# Replacements in a minibinder against YajD

The target was the putative HNH nuclease YajD from Halanaerobiales, possibly a single domain of it.

Target sequence: MPRRLNKPCSYPGCPELVSAGNTYCEKHRKKTKKARDKEYNKYKRNPKTRKFYGSSTWKKARARKLSKDPICEYCLPEDVTPATEVDHIIPIEVDWSLRLVESNFKSACHSCHMKKSAEDRRKYDEL

Starting binder sequence: GEEEYRDRVRRIYLILIGIERLFRSREKKSVKRFLKKNKAYFRERIDILKEAKKRGIKVVKDDDGKELKIDYSKVEKLAKLLDQ

Modelled complex:
Amino acid sequence: MPRRLNKPCSYPGCPELVSAGNTYCEKHRKKTKKARDKEYNKYKRNPKTRKFYGSSTWKKARARKLSKDPICEYCLPEDVTPATEVDHIIPIEVDWSLRLVESNFKSACHSCHMKKSAEDRRKYDEL
Amino acid sequence: GEEEYRDRVRRIYLILIGIERLFRSREKKSVKRFLKKNKAYFRERIDILKEAKKRGIKVVKDDDGKELKIDYSKVEKLAKLLDQ
């Protein structure tokens, strides 16, 4: 009866042999899963934010702001770019109390909103 | 403050110039629809420019920082367009 050949665990520097159907030994299978779960949980750390943006309270405030200010407040005025989104000037992850404060809203086109979001990530990265 | 007021007048006037340019560029149906949908927005801004005229504001800076004379006749034309 021929024996199936084992192969080395794919984790760098690991000498452990595993059966042909496995990528990692049990130790490194658990380790890579644990690291992946930790990263996933990091991104899910803000369920409050996710719930807020889906709430009817936010959707009403957003609709009111866009009705009141239909032209992108970040674009050059002469370009007259319609707004389709509402930006929190100070992100709600930075100050939750400002989530429904109208003076913390700007109406924005998608392009400007993406740019501002990227700037916020750099500015508030250590949070 | 006075600096913030003048910047608001500047931004409003530049928006009106942008609207006029789009209207001339054969996007007339789209521009009319946008004006009609947002009539209250444009009415408020027209009223702000009428007040700026009463205060003697004659010039603003464009987006490049160059001096631009305010043409208040364009403000009146937009007001008539909104009332159609």

All structures and outcomes here came from computation, and no affinity was measured.

## Round 1

Following L to K at position 14 and I to L at position 15, the binder was predicted to bind far less tightly than the starting design, which remained the current lead. In the binder's first helix, L14 had rested against target P77 and E78, but K14 kept only P77. Binder residue 15 moved from target P77 to I71 and V80. Thinner nonpolar cover around P77 may have mattered, though neither replacement was tested alone.

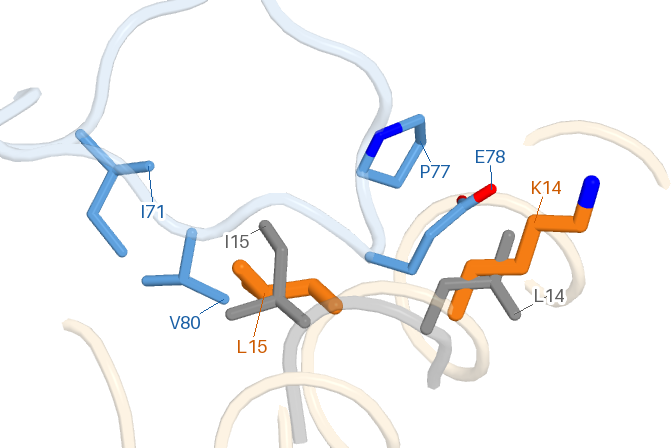
I15L and L14K near target I71, P77, E78 and V80, with old side chains gray, new ones orange and target residues blue. In every panel, a dashed line is a polar contact in that particular model; the text goes by what most predictions agree on, which may be fewer bonds.

## Round 2

In predicted binding, G to K at position 18 with N to H at position 38 was a large step backward. The variant could not be placed reliably on the target. Binder G18 had grazed target E78 and V80, while N38, in a binder loop, had met target P70. Lysine may have crowded a spot that suited tiny glycine, but the histidine could also have been responsible.

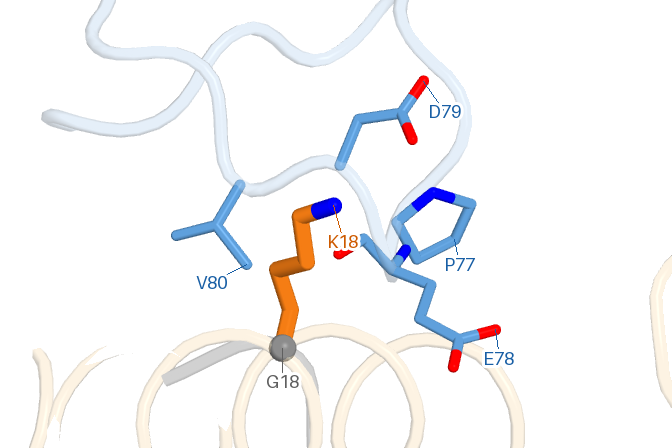
G18K overlaid on the earlier pose, beside target P77, E78, D79 and V80.

## Round 3

Carrying I to K at position 15, I to V at position 19 and F to I at position 34, the design was probably a much weaker binder. Its docking became uncertain. Binder I15 had covered target P77, I19 had covered V80, and F34, in the second helix, had spanned P70, I71 and P82. Adding a charge and shrinking two side chains plausibly undermined this nonpolar patch.

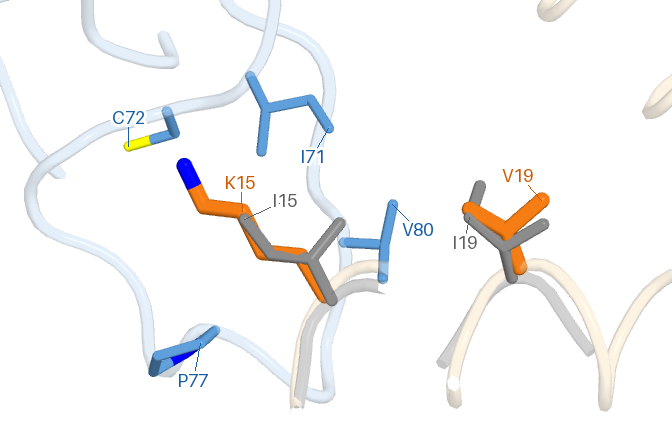
I15K and I19V overlaid on the earlier pose, with target I71, C72, P77 and V80.

## Round 4

After I to W at position 15, the binder was expected to hold the target far less tightly. This replacement alone left no dependable model of the complex. Tryptophan is hydrophobic like isoleucine, so its broad, rigid rings were probably too bulky for the space beside target P77.

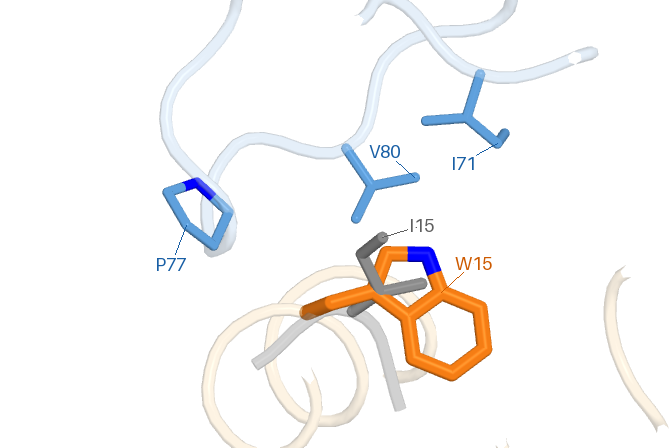
I15W with target I71, P77 and V80.

## Round 5

For modelled binding, F to I at position 34 with F to W at position 42 was a major setback. No clear arrangement of the complex emerged. Binder F34 and third-helix F42 had both leaned on target I71. The smaller isoleucine may have left a gap, or the larger tryptophan may have crowded the site.

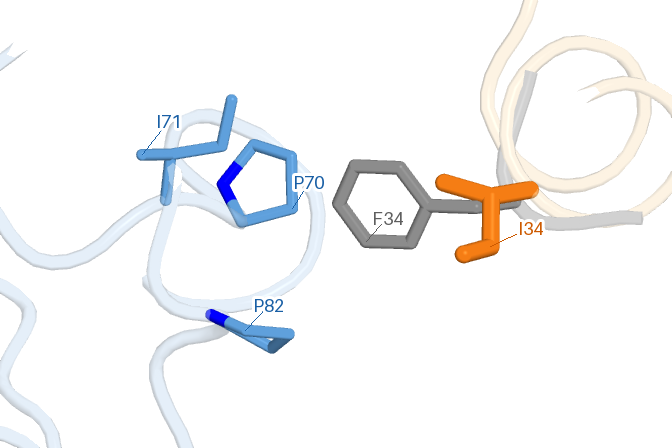
F34I overlaid on the earlier pose, near target P70, I71 and P82.

## Round 6

With G to S at position 18 and R to H at position 21, the design was likely a far weaker binder than the current lead. Its position on the target was unresolved. Binder R21 had hydrogen-bonded to the backbone of target E78, which the shorter histidine might not reach. Serine also added bulk at position 18.

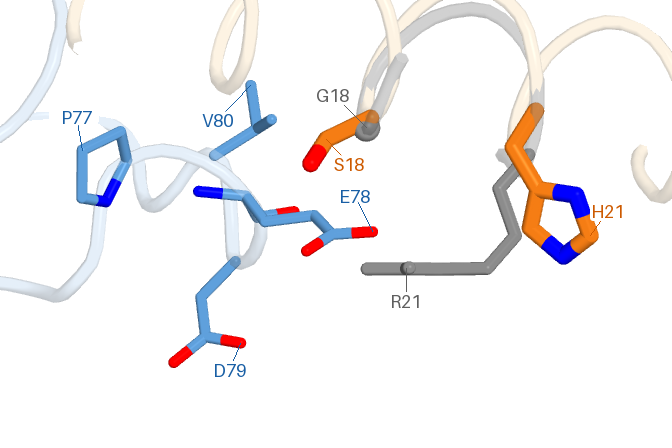
R21H and G18S overlaid on the earlier pose, by target P77, E78, D79 and V80.

## Round 7

Following R to F at position 11, F to W at position 42 and D to F at position 63, predicted binding fell sharply. No trustworthy complex was found. Binder R11 had lain against target P77, F42 against I71, and the loop residue D63 against L76. Removing the negative charge of D63 near target E78 did not rescue this set of bulky aromatics.

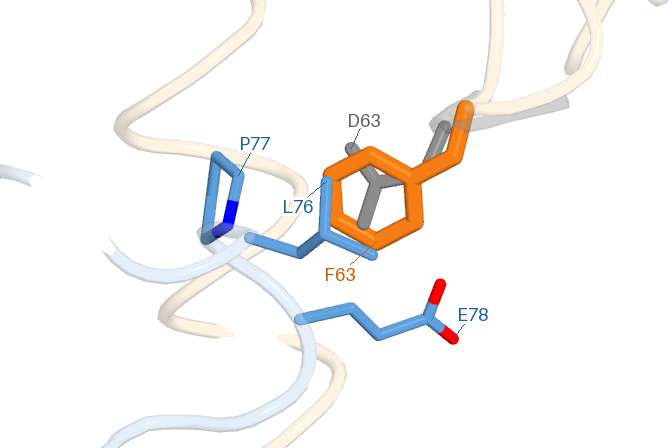
D63F overlaid on the earlier pose, next to target L76, P77 and E78.

## Round 8

In computed binding, R to V at position 21 was a large loss relative to the current lead. The binder no longer docked convincingly. Valine's side chain cannot donate arginine's hydrogen bond to the target E78 backbone, which suggested that this polar link helped anchor the first helix.

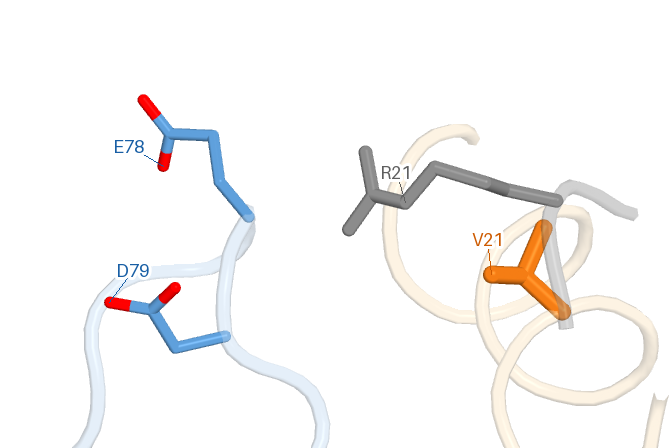
R21V with target E78 and D79.

## Round 9

Carrying L to E at position 22, the design was probably a much poorer binder. Binder L22 had only brushed target V80, and E22 made no lasting contact. So light a contact hardly explained the drop, and repulsion from the acidic target residues E78 and D79 seemed a likelier cause.

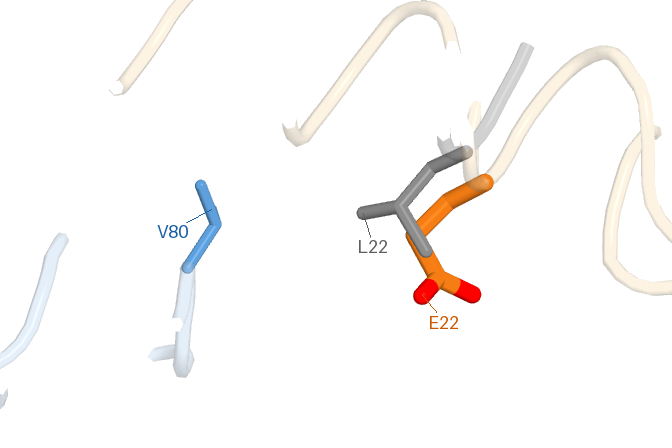
L22E beside target V80.

## Round 10

After R to N at position 21 and N to T at position 38, the binder was predicted to bind less tightly. Binder N21 still hydrogen-bonded to the target E78 backbone, and T38 still met target P70. These contacts did not explain the decline, although losing a positive charge beside an acidic stretch may have contributed.

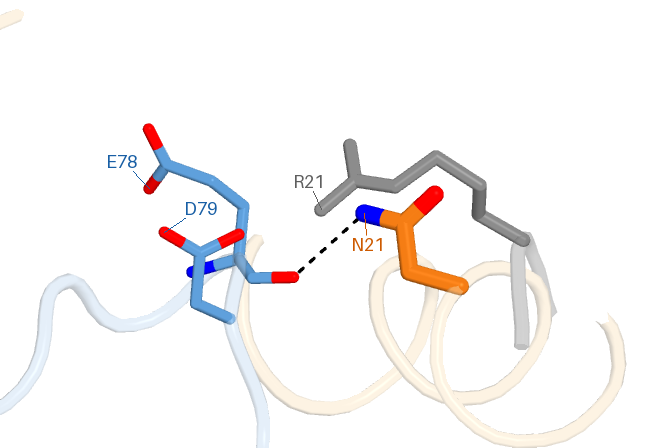
R21N near target E78 and D79, with the old binder overlaid on the new pose.

## Round 11

In predicted binding, L to K at position 14, L to A at position 22 and F to Y at position 42 together were a step backward. The binder sat differently: K14 lost target P77 and E78, and A22 met I71. Binder Y42 left target I71 to contact P77 and hydrogen-bond to its backbone, which apparently did not compensate for the rearrangement.

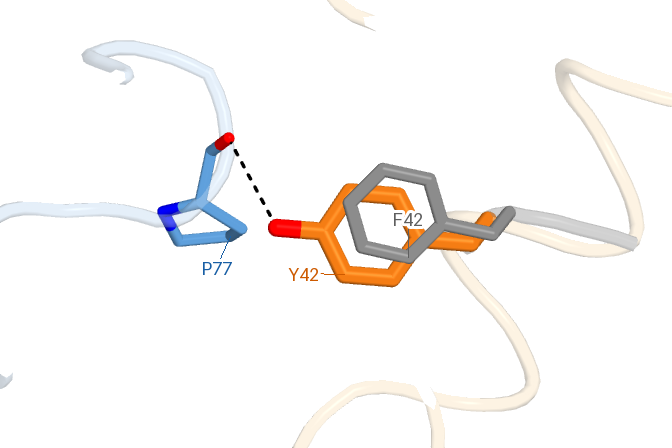
F42Y near target P77, with the old binder overlaid on the new pose.

## Round 12

With Y to N at position 41, the design was likely a far weaker binder. It had no well-defined placement. From the binder's third helix, Y41 had stretched across target D69, P70 and I71. Small, polar asparagine probably could not replace the ring's broad surface against this loop.

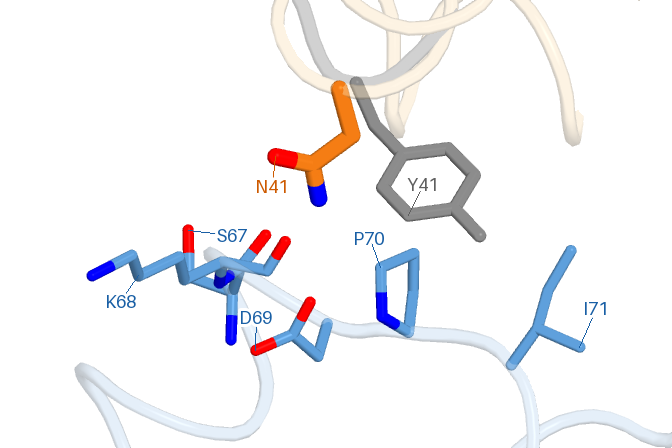
Y41N overlaid on the earlier pose, with target S67, K68, D69, P70 and I71.

## Round 13

Following L to F at position 14, the binder was expected to bind more tightly, and it became the current lead. Binder F14 merely skimmed target V80, whereas leucine had contacted P77 and E78. Elsewhere, binder I15 moved from target P77 to I71, L22 gained P82, and F34 lost I71. The benefit may have come from this repacking, since the ring's own contact did not explain it.

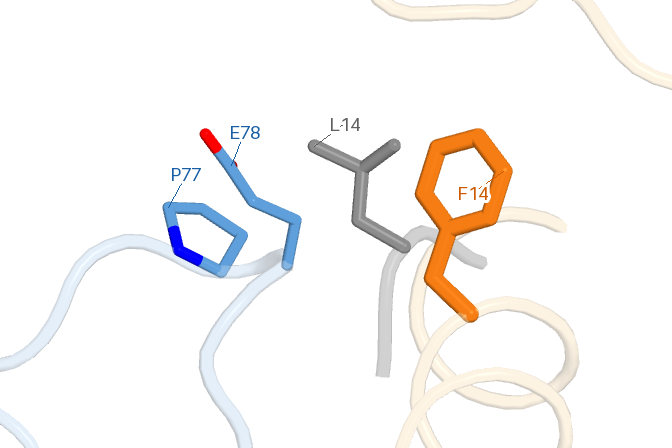
L14F with target P77 and E78.

## Round 14

For modelled binding, R to E at position 8, I to R at position 17 and L to K at position 22 together improved on the current lead, and all were carried forward. Binder residue 8 stayed clear of the target, while R17 formed a salt bridge with target E78 that isoleucine could not make. Binder K22 traded leucine's contact with target P82 for V80 and a hydrogen bond to the D79 backbone.

The binder also shifted, bringing R11 and I15 onto target P77 and I19 onto V80. Positive charge plausibly suited this acidic stretch, but no replacement could be credited alone.

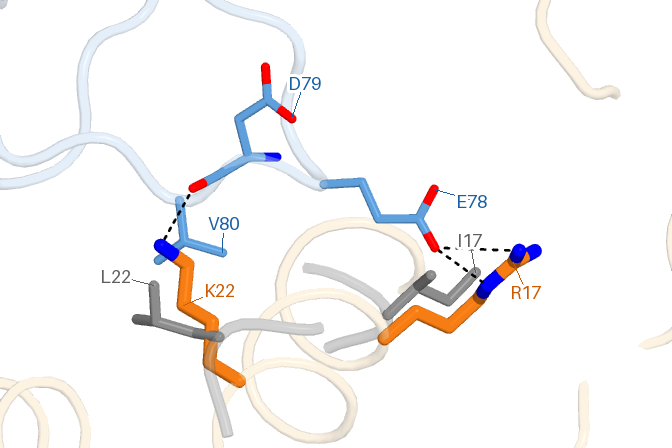
L22K and I17R near target E78, D79 and V80, with the old binder overlaid on the new pose.

## Round 15

Carrying I to M at position 15 and R to N at position 17, the design probably bound about as well as the current lead, which was retained. Flexible, nonpolar M15 preserved the binder's contacts with target I71 and P77. Salt bridges from binder residues 17 and 21 to target E78, and from binder R45 to target D69, disappeared, while binder F14 gained target P77. Those bridges therefore seemed dispensable in this combination.

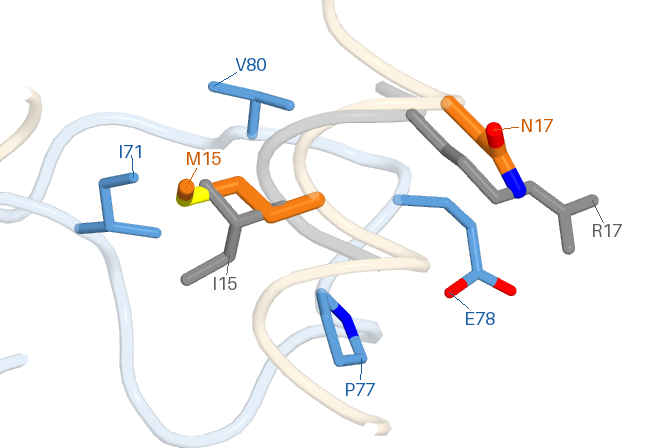
I15M and R17N with target I71, P77, E78 and V80.

## Round 16

After R to M at position 11, the binder was predicted to bind less tightly. Binder M11 still lay against target P77, but the bridge from binder R45 to target D69 was lost. That bridge had also vanished in round 15 without a net cost, so the loss of arginine's charged, hydrogen-bonding tip was perhaps more important.

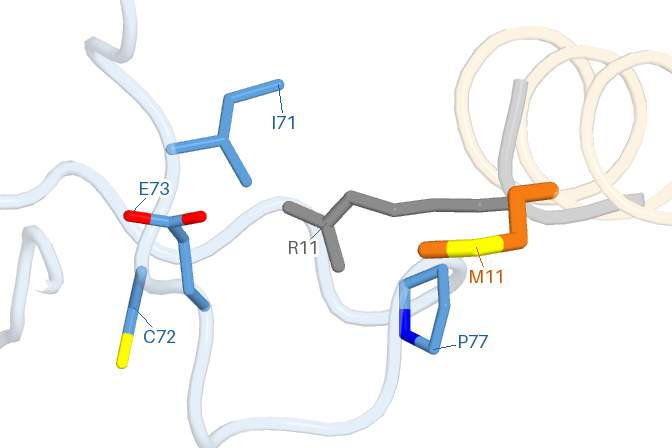
R11M with target I71, C72, E73 and P77.

## Round 17

In computed binding, R to E at position 11, R to E at position 17 and F to M at position 34 made a large step backward. The binder adopted another orientation, with E11 leaving target P77 to touch A63 and form a salt bridge with target R62. Binder E17 lost target E78, and M34 met V80 and P82 but neither P70 nor I71. The charge reversals may have driven the first helix away from the acidic stretch.

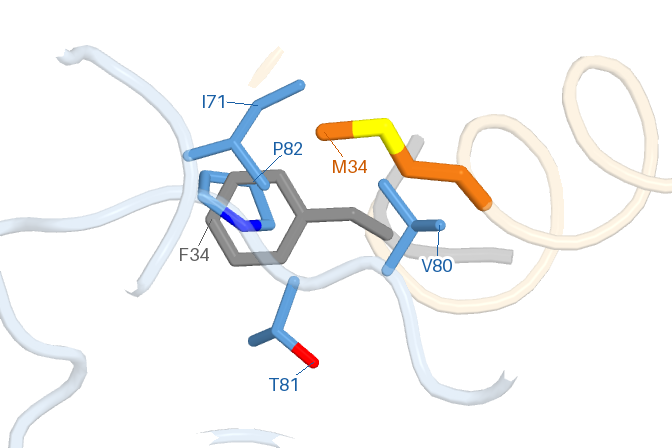
F34M near target I71, V80, T81 and P82, with the old binder overlaid on the new pose.

## Round 18

With L to I at position 16 and D to R at position 63, the design was probably a stronger binder, and it became the current lead. Binder residue 16 made no stable target contact before or after. Binder D63 had only grazed target L76, whereas R63 settled against it and formed a salt bridge with target E78.

Binder F14 gained target P77 and F34 gained V80, while R17 lost its bridge to E78. The charge reversal was the likelier source of the gain, though it was not isolated.

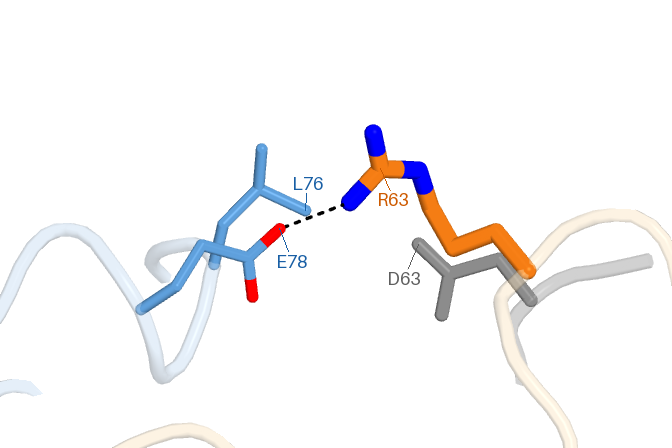
D63R with target L76 and E78.

## The final design

The round 18 design was the best overall, with a confidently modelled interface and far better predicted binding than the start. It carried R to E at position 8, L to F at 14, L to I at 16, I to R at 17, L to K at 22 and D to R at 63.

Final binder sequence: GEEEYRDEVRRIYFIIRGIERKFRSREKKSVKRFLKKNKAYFRERIDILKEAKKRGIKVVKDRDGKELKIDYSKVEKLAKLLDQ

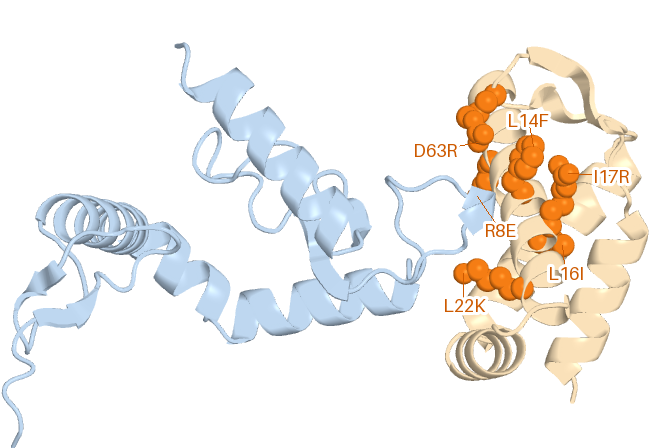
The final complex, with the target pale blue, the binder pale orange and side chains that differ from the start as orange spheres.

## What the target wanted

The predictions favored nonpolar cover over target P70, I71, P77, V80 and P82. The binder supplied it through F14, medium-sized hydrophobic side chains at 15 and 19, and aromatic rings at 34, 41 and 42, with N38 also resting on P70.

Around that patch, they favored long, positive side chains. Binder R11, R21 and K22 hydrogen-bonded to the target backbone at C72, E78 and D79/V80, respectively, while R63 paired with the E78 side chain. The bridge from binder R17 appeared optional.

The clearest replacements to avoid in the binder, each predicted to weaken binding on its own, were methionine at 11, tryptophan at 15, valine at 21, glutamate at 22 and asparagine at 41. Lysine at 14, side chains larger than glycine at 18, and glutamate at 11 or 17 also looked unfavorable, though only in combinations.